Side-chain swaps in an antibody Fv against cysteine dioxygenase

On cysteine dioxygenase type I from Actinomycetes, this antibody Fv covers a stretch of strand and several neighbouring loops, a surface that mixes charged, small polar and hydrophobic side chains with exposed backbone. Every structure and binding outcome here is computed; none comes from an experiment.

Target sequence: MTEQLSSPPMVASGVDSPPRPGLAELVARIRPRARRRADPRTIAQQVADVLEETMPSVDLLTAAERAGSPDGYTRHTLHTEATFSVSAVVWRPGQVTDIHDHLVWCSFVVLQGTETETLYDIDGDRLVEIGERRRPAGSVTGVAPPDDIHRVRNTGDTTAITLHVYGADLSSGTSVRRTYELKDDR

Starting Fv: VH: QVQLVQSGAEVKKPGASVKVSCKASGYTFTNYAIHWVRQAPGQGLEWMGYIKPLNGDTNYHQNFKDRVTMTRDTSISTAYMELSRLRSDDTAVYYCARFIGLEPDSGNKAPWGQGTTVTVSS VL: DIVMSQSPSSLSASVGDRVTITCKSSQSLRRSPSGINVLAWYQQKPGKSPKLLIYWASNRASGVPDRFSGSGSGTDFTLTISSLQPEDFATYYCQQTYDGVTFGQGTKLEIK

Structure prediction before any mutation:
């Protein structure tokens, strides 16, 4: 191996960012899957498999980050590069997303607590609930357009933490394609 | 409130440098790039570059690449833009901004700082 | 750089008028696979910072009145103000963020 095998311990971000134990290793395992020229659903599943095999620790977040916010769920971007980003999301009990779909594939794992995912489809011009899944700690999933409309809610009584991998550089964009509202449909 | 607040107006001589600060509040600073845009009197908007607060990565427009340095301090949620070897045609209002993001929590927010007037007088 | 050309450079109109402003890019702003056109419209009043009106060609930003609408795709984009109000007299800019960032040269909208 001709490449230098260790990074300098004083990488420029060390003072400006909290340490993220295990992140560099996780990122290195995701990268070859995220860079594949393959169907986005296949990539999402392969990245979900990496998350399951690795099962990252909540120690990726600081104690302050893990506490979350009473004002809504919080997101902490941990890594970005051209083909993917890694973010952690912290959910106090009852916190919920809009119903939305995505611009890119997404894989996530529940690191702590429980999330309930509600799945939707479009029938004509109507939004139709097609399923609901409880996702305890250790659960992984992958989603990709166009069959990826969902809502996620912490239905437990403790703080939940999820780790997400998105198929884009999120430093200047959103993974959300569209948000939806449930309307009076009768 | 999502907000970007910039440092005050500066008067400089040609050849000097100026460093403008941009303090973010109301959101997770490391989630979004901070862009810098300037506007000379009576002119349009000119993009200078961005910095990713997460890791300090920068992308500078070619016109500024050899004179601009963008930095940040994540402990105080503040980005900085320094422009060196100032010329009279660098007289402008300098803005920091977030553009529409790719994260679910961005919504339709794209805050701009209030602007910092930099006057370079010969 | 992707060149953004606005038309007209200036426009005089009366309260209640319908106004259209066009923006043309030197290459397509449509991203695959999402199909999103990465084009925004901003309003700027004298002495103030720009304010986002429209993102991704046709989505109104939070708090923006219904009289503002955006349309177009690829290289050709339009901002429409359906019934001009006194507070709408300002300069308008289109912006691309497809590759780097470029603004149009601006369209100054004045009271007739």
């Amino acid at each position: 191996m001709t490449e230098q095998l260790s990074s300098p311990p004083m990488v420029a971000s060390g003072v400006d960012s909290p340490p993220r134990p295990g992140l560099a290793e996780l990122v290195a395992r995701i990268r070859p899957r995220a860079r594949r020229r393959a169907d986005p659903r296949t990539i999402a599943q392969q990245v979900a498999d990496v998350l399951e095999e690795t099962m990252p620790s909540v120690d990726l977040l600081t104690a302050a980050e893990r506490a979350g916010s009473p004002d809504g769920y919080t997101r902490h971007t941990l890594h970005t590069e051209a083909t993917f980003s890694v973010s952690a999301v912290v959910w106090r009990p009852g916190q919920v997303t809009d119903i939305h779909d995505h611009l890119v594939w997404c894989s996530f794992v529940v690191l702590q607590g429980t999330e309930t995912e509600t799945l939707y489809d479009i029938d004509g011009d109507r939004l139709v609930e097609i399923g609901e899944r409880r996702r305890p700690a250790g659960s992984v999933t992958g989603v990709a357009p166009p069959d990826d409309i969902h809502r996620v809610r912490n239905t437990g009584d403790t703080t939940a933490i999820t780790l997400h991998v998105y198929g884009a550089d999120l430093s200047s964009g959103t993974s959300v394609r569209r948000t939806y509202e449930l309307k009076d449909d009768r | 409130q999502v907000q970007l607040v910039q440092s005050g107006a500066e008067v400089k001589k040609p050849g000097a440098s100026v460093k403008v600060s941009c303090k973010a509040s109301g959101y997770t600073f490391t989630n979004y790039a901070i862009h810098w845009v300037r506007q000379a009197p009576g002119q349009g908007l000119e993009w200078m570059g961005y910095i990713k607060p997460l890791n300090g990565d920068t992308n500078y427009h070619q016109n500024f690449k050899d004179r601009v340095t963008m930095t940040r301090d994540t402990s105080i949620s503040t980005a900085y833009m320094e422009l060196s070897r100032l010329r009279s045609d660098d007289t402008a209002v300098y803005y920091c901004a977030r553009f529409i993001g790719l994260e679910p929590d961005s919504g339709n927010k794209a805050p701009w700082g209030q602007g910092t007037t930099v006057t370079v007088s010969s | 750089d992707i060149v953004m050309s606005q038309s007209p450079s200036s426009l005089s109109a009366s309260v209640g008028d319908r106004v259209t402003i066009t923006c043309k890019s030197s290459q397509s702003l449509r991203r695959s696979p999402s199909g999103i056109n990465v084009l925004a419209w901003y309003q700027q009043k004298p002495g103030k910072s720009p304010k986002l009106l429209i993102y991704w060609a046709s989505n109104r930003a939070s708090g923006v009145p219904d009289r503002f609408s955006g349309s177009g795709s690829g290289t050709d984009f339009t901002l429409t103000i359906s019934s001009l109000q006194p507070e709408d007299f300002a300069t308008y800019y289109c912006q691309q963020t497809y590759d780097g960032v470029t603004f149009g040269q601006g369209t100054k909208l004045e009271i007739k």

Residues labelled heavy or light belong to the antibody, and numbering runs sequentially along each chain. At the start, heavy CDR1 lies against target Arg75 and Thr77, heavy CDR2 reaches from that strand to target Asp169, and heavy CDR3 meets target Arg75 and Leu170. The light chain gathers around target Leu103.

1. Heavy E103I replaces a CDR3 glutamate that rests against target Leu170. The mutant ranks about level with the starting design, which is retained. Isoleucine keeps the contact with Leu170 and also leans on target Arg75. In this pose the position appears to supply mainly packing, which either side chain can provide.

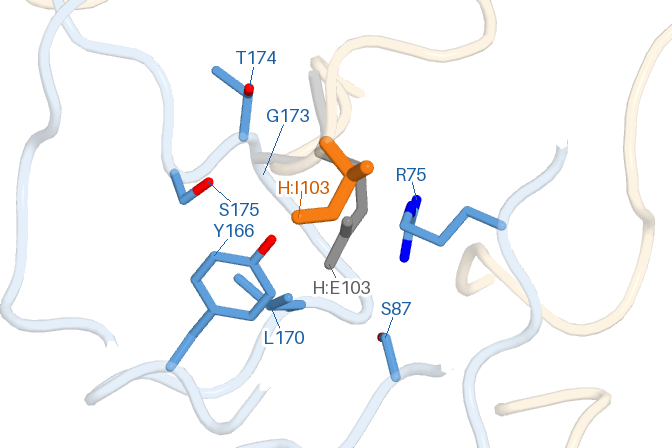
Heavy E103I near target Arg75 and Leu170, with the old side chain gray, the new one orange and target residues blue. Dashes in these pictures mark polar contacts in a single prediction; the text counts only contacts that most of the models share.

2. Heavy Asn31 in CDR1 packs against target Arg75 and hydrogen-bonds to the backbone of Arg75 and Thr77, as well as to the Thr77 side chain. With N31H, the design ranks far lower. No reliable pose emerges for the complex. A likely explanation is that an imidazole ring cannot reproduce the spacing of donor and acceptor that the small amide offers the strand.

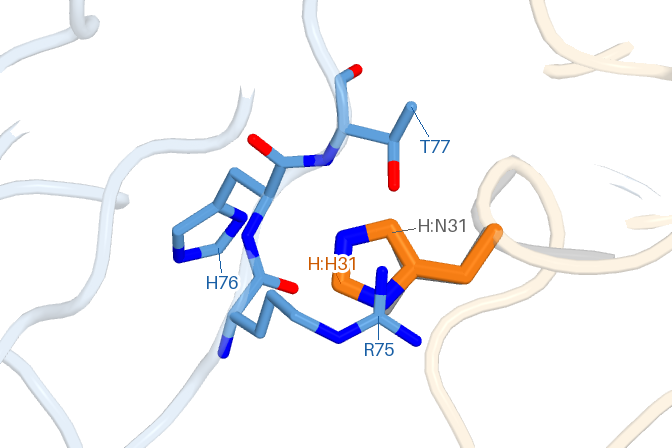
Heavy N31H laid onto the earlier design's pose, beside target Arg75, His76 and Thr77.

3. Heavy G101I adds a branched side chain at a CDR3 position that only grazes target Ser172, Gly173 and Thr174. The modelled interaction gets much stronger, and this mutant becomes the best design so far. Isoleucine packs against that same stretch of loop, and the pose shifts. Heavy Leu102 now meets target Val176, and the backbone of heavy Pro104 hydrogen-bonds to target Tyr73 and to the backbone of target Asp98, while light Ser34 loses its packing against target Leu103. The added bulk probably fills space that glycine leaves empty and helps seat the rest of CDR3.

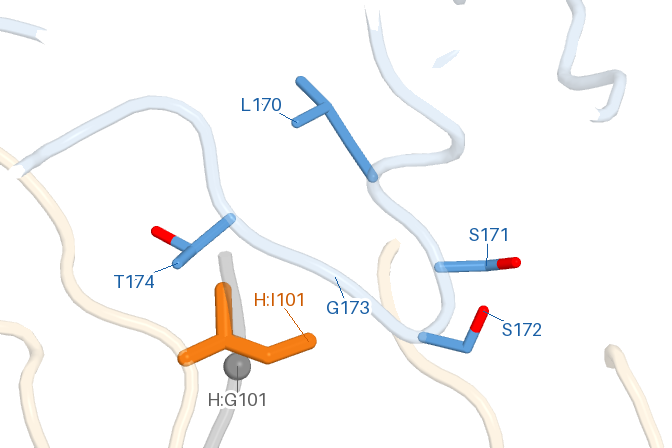
Heavy G101I with the target loop from Leu170 to Thr174.

4. With G101I carried forward, heavy Ser106 in CDR3 hydrogen-bonds to target Asp98 through both backbone and side chain. The swap S106D ranks far below the best design so far. The complex cannot be placed with confidence, plausibly because a hydroxyl that donates a hydrogen bond to Asp98 gives way to a carboxylate that repels it.

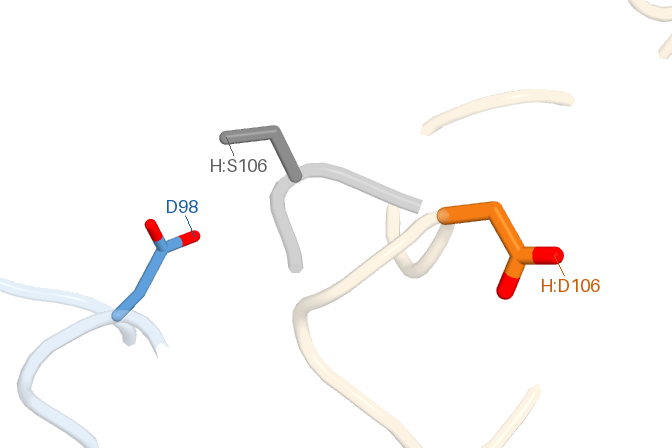
Heavy S106D superimposed on the earlier design's pose, next to target Asp98.

5. Heavy T28S removes a methyl group from the CDR1 threonine that hydrogen-bonds to the backbone of target Arg75. The result is a much weaker modelled interaction. Serine only brushes target Arg75 and His76, and in the shifted pose heavy Pro104 and Ser106 lose their backbone hydrogen bonds to target Tyr73 and Asp98, respectively. The methyl may help orient the hydroxyl, although much of the cost could come from the disturbance to CDR3.

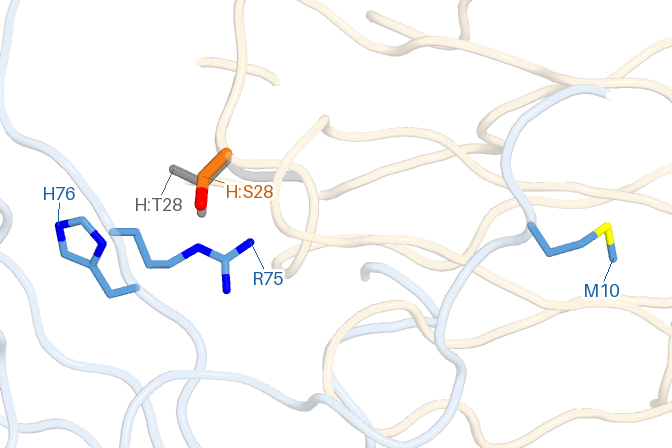
Heavy T28S with target Met10, Arg75 and His76.

6. Light Ile36 in CDR1 sits against target Leu103, and I36A trims it to a methyl group. The ranking is essentially unchanged, so isoleucine stays. Alanine hardly reaches Leu103, but the pose moves and light Pro33 picks up target Pro40, Val104 and Pro145. Meanwhile heavy Thr28 loses its hydrogen bond to target Arg75, heavy Asn31 its packing on that arginine, and heavy Ile101 its packing on target Ser172. The gains and losses seem to cancel.

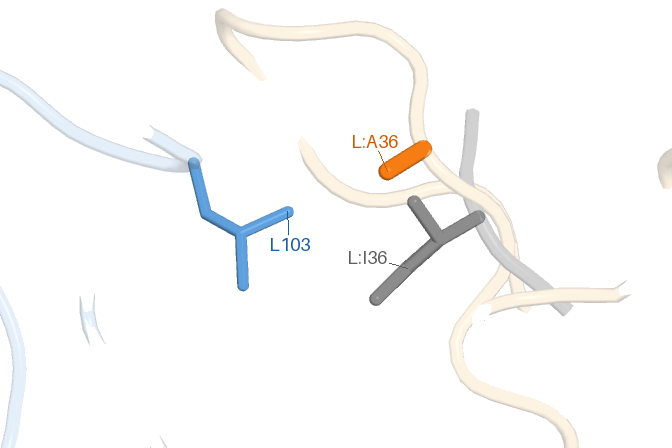
Light I36A beside target Leu103.

7. Light S34T adds a methyl group to a CDR1 serine that now makes only glancing contact with target Leu103. This mutant ranks higher and takes over as the best design so far, carrying both heavy G101I and light S34T. Threonine packs against Leu103. Its extra carbon presumably closes a small gap to the hydrophobic side chain while keeping a hydroxyl available to water.

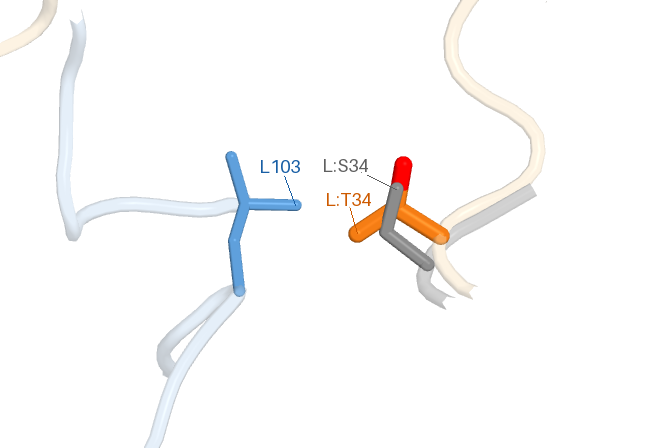
Light S34T beside target Leu103.

8. Heavy Pro104 in CDR3 nestles against target Thr97, His100 and Val176, while its backbone hydrogen-bonds to target Tyr73 and Asp98. P104N sends the design far down the ranking. No dependable pose is predicted. Proline probably offers both a compact packing surface and a restrained backbone suited to those hydrogen bonds, and a flexible, polar asparagine is a poor substitute in either role.

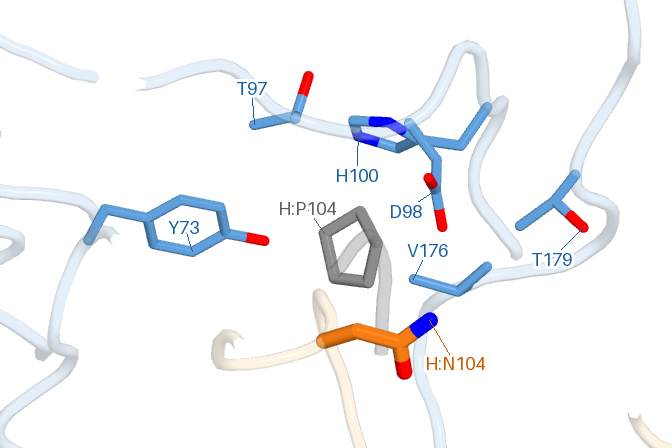
Heavy P104N among target Tyr73, Thr97, Asp98, His100 and Val176.

9. Heavy E103L replaces the CDR3 glutamate, which in the best design so far forms a salt bridge with target Arg75. The modelled interaction weakens sharply. Leucine merely skims target Tyr73. Heavy Asp105 takes up a salt bridge with Arg75 and heavy Lys52 gains a hydrogen bond to target Thr80, but heavy Pro104 and Ser106 lose their backbone bonds to target Asp98. The contrast with the neutral E103I may reflect context: that swap is made in the starting pose, where the glutamate has no salt bridge to lose.

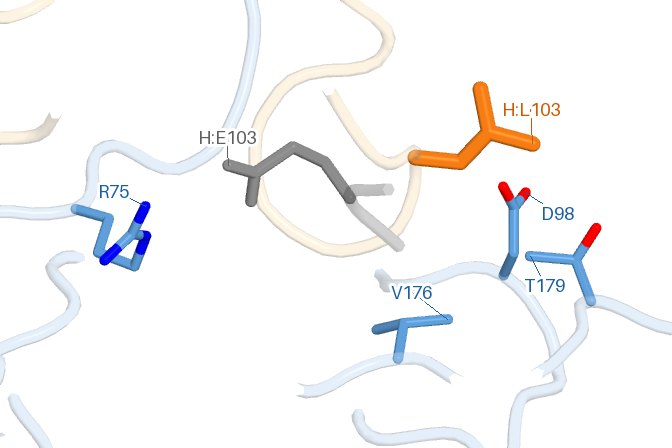
Heavy E103L with target Arg75, Asp98, Val176 and Thr179.

10. Heavy N31Y puts an aromatic ring in place of the amide that hydrogen-bonds along target Arg75 and Thr77. The mutant falls far short of the best design so far. Its placement on the target is uncertain, so no new contacts can be assigned. Like histidine, tyrosine probably fails to match the amide's bonding pattern, and its bulk may add to the difficulty.

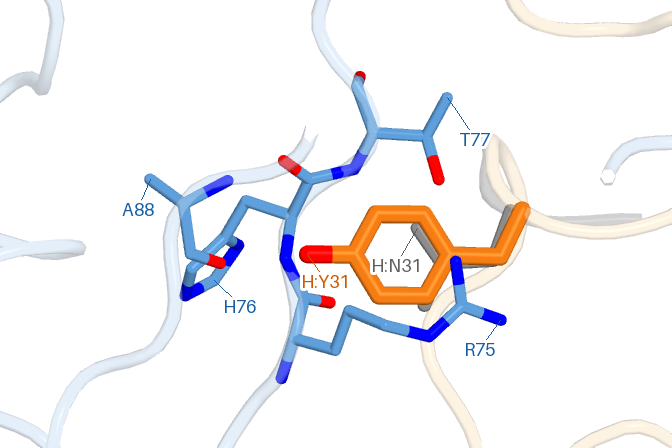
Heavy N31Y laid onto the earlier design's pose, with target Arg75, His76, Thr77 and Ala88.

11. Heavy P104F exchanges the proline lying against target Thr97, His100 and Val176 for a larger hydrophobic ring. Predicted binding becomes much weaker. Phenylalanine makes only faint contact with target Tyr73 and Asp98, and the pose shifts. Heavy Ala33 and Lys52 gain contacts with target Ser171 and Thr80, but heavy CDR3 loses the Glu103 salt bridge and its packing on target Ser172 and Tyr73. Taken with P104N, this suggests that proline's shape and rigidity matter more than hydrophobicity alone.

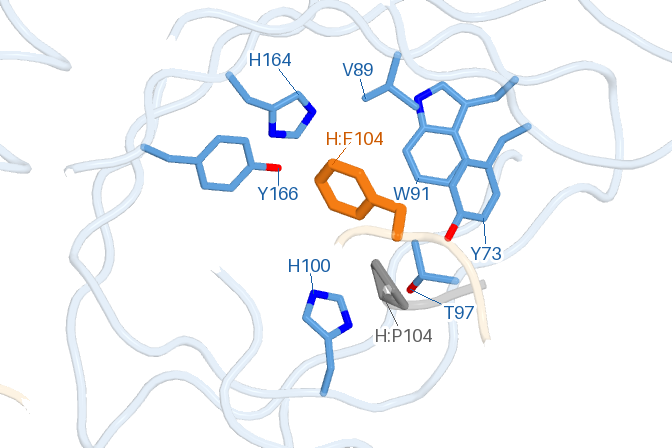
Heavy P104F among target Tyr73, Trp91, Thr97, His100 and Tyr166.

12. Heavy Leu54 in CDR2 covers target Thr77, Leu78 and His79, and its backbone hydrogen-bonds to target Ser17. Removing the side chain with L54G gives a far lower rank. The prediction settles on no trustworthy pose. Glycine likely forfeits the packing against the strand and may also loosen the loop.

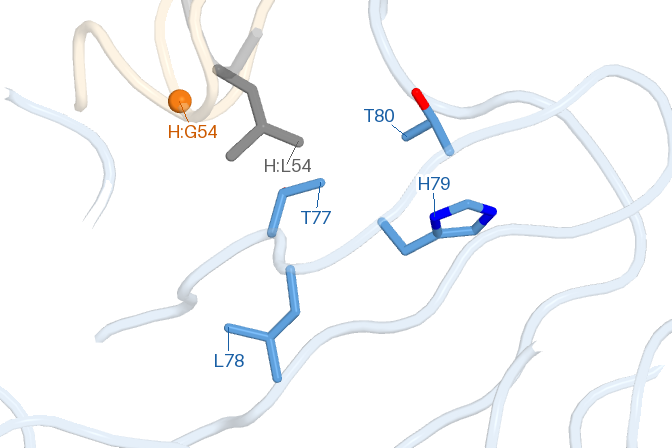
Heavy L54G with target Thr77, Leu78, His79 and Thr80.

13. Heavy K52L removes the charge from a CDR2 lysine that pairs with target Asp169 and lies against target Ser171. This mutant ranks much lower, and its binding mode is left unresolved. Leucine offers a hydrocarbon surface but lacks lysine's reach and ammonium group, so loss of the salt bridge is the likeliest cause.

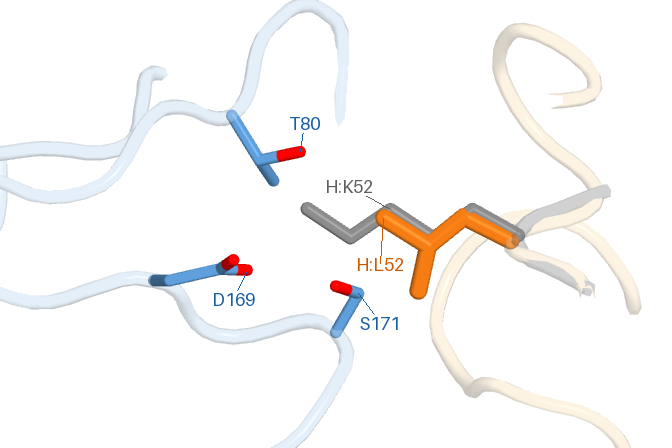
Heavy K52L superimposed on the earlier design's pose, near target Thr80, Asp169 and Ser171.

14. Heavy Ile101 packs along target Ser172, Gly173 and Thr174, and I101N substitutes a polar side chain of similar size. The modelled interaction gets far weaker. Asparagine has only marginal contact with target Leu170 and Thr174 through Val176. As the pose shifts, light Trp56 gains target Ser175, but heavy Leu102 loses its hydrogen bond to Thr174, and heavy Pro104 loses its packing on target Thr97 and its bond to target Asp98. Since glycine also does worse here, branched nonpolar bulk appears to be what seats the loop.

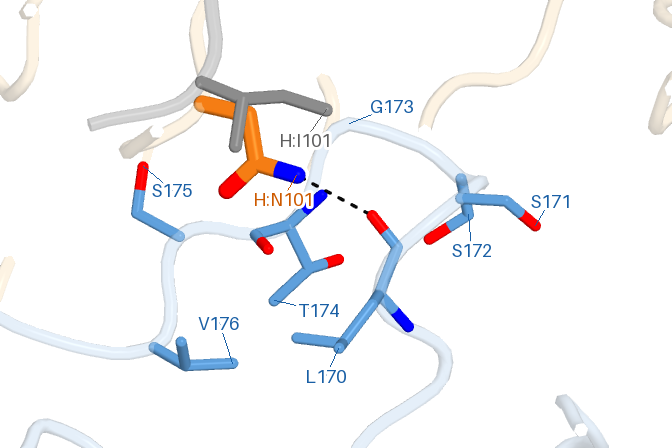
Heavy I101N along the target loop from Leu170 to Val176.

15. Heavy N31D keeps the shape of the asparagine bonded to target Arg75 and Thr77 while turning its amide into a carboxylate. The rank drops steeply, and no pose is predicted with confidence. Size cannot readily explain this result. Aspartate's side chain cannot donate a hydrogen bond to a backbone carbonyl, which supports the inference that the site needs a precisely placed amide.

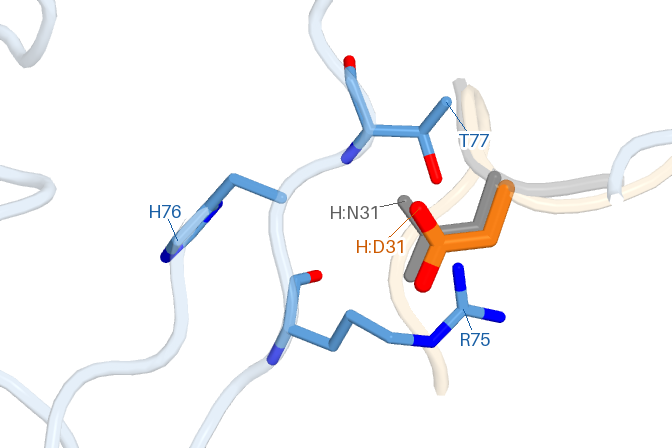
Heavy N31D laid onto the earlier design's pose, beside target Arg75, His76 and Thr77.

The best design overall combines heavy G101I and light S34T. It ranks far above the start, and its predicted interface is moderately confident.

Final Fv: VH: QVQLVQSGAEVKKPGASVKVSCKASGYTFTNYAIHWVRQAPGQGLEWMGYIKPLNGDTNYHQNFKDRVTMTRDTSISTAYMELSRLRSDDTAVYYCARFIILEPDSGNKAPWGQGTTVTVSS VL: DIVMSQSPSSLSASVGDRVTITCKSSQSLRRSPTGINVLAWYQQKPGKSPKLLIYWASNRASGVPDRFSGSGSGTDFTLTISSLQPEDFATYYCQQTYDGVTFGQGTKLEIK

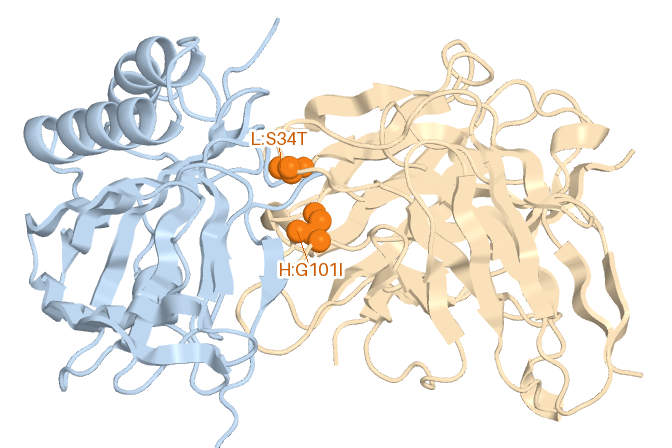
The final complex, with the target pale blue, the binder pale orange and the side chains from heavy G101I and light S34T as orange spheres.

The predictions favor a binder whose heavy chain carries most of the interface. Along the target strand from Arg75 to His79, they favor threonine at heavy 28, an asparagine amide at heavy 31 and leucine's packing surface at heavy 54. Against the target loops, they favor a branched hydrophobic residue at heavy 101, proline at heavy 104 and a small hydrogen-bond donor at heavy 106. Charges are best matched, with heavy Lys52 facing target Asp169 and, in the final pose, heavy Glu103 facing target Arg75. Around target Leu103, threonine is preferred to serine at light 34, while light 36 tolerates alanine.

The modelled results argue against rings or an acid at heavy 31, an acid beside target Asp98, and glycine or asparagine at heavy 101. They also disfavor replacing heavy Pro104, trimming heavy Thr28 or Leu54, and trading a salt-bridged residue for leucine.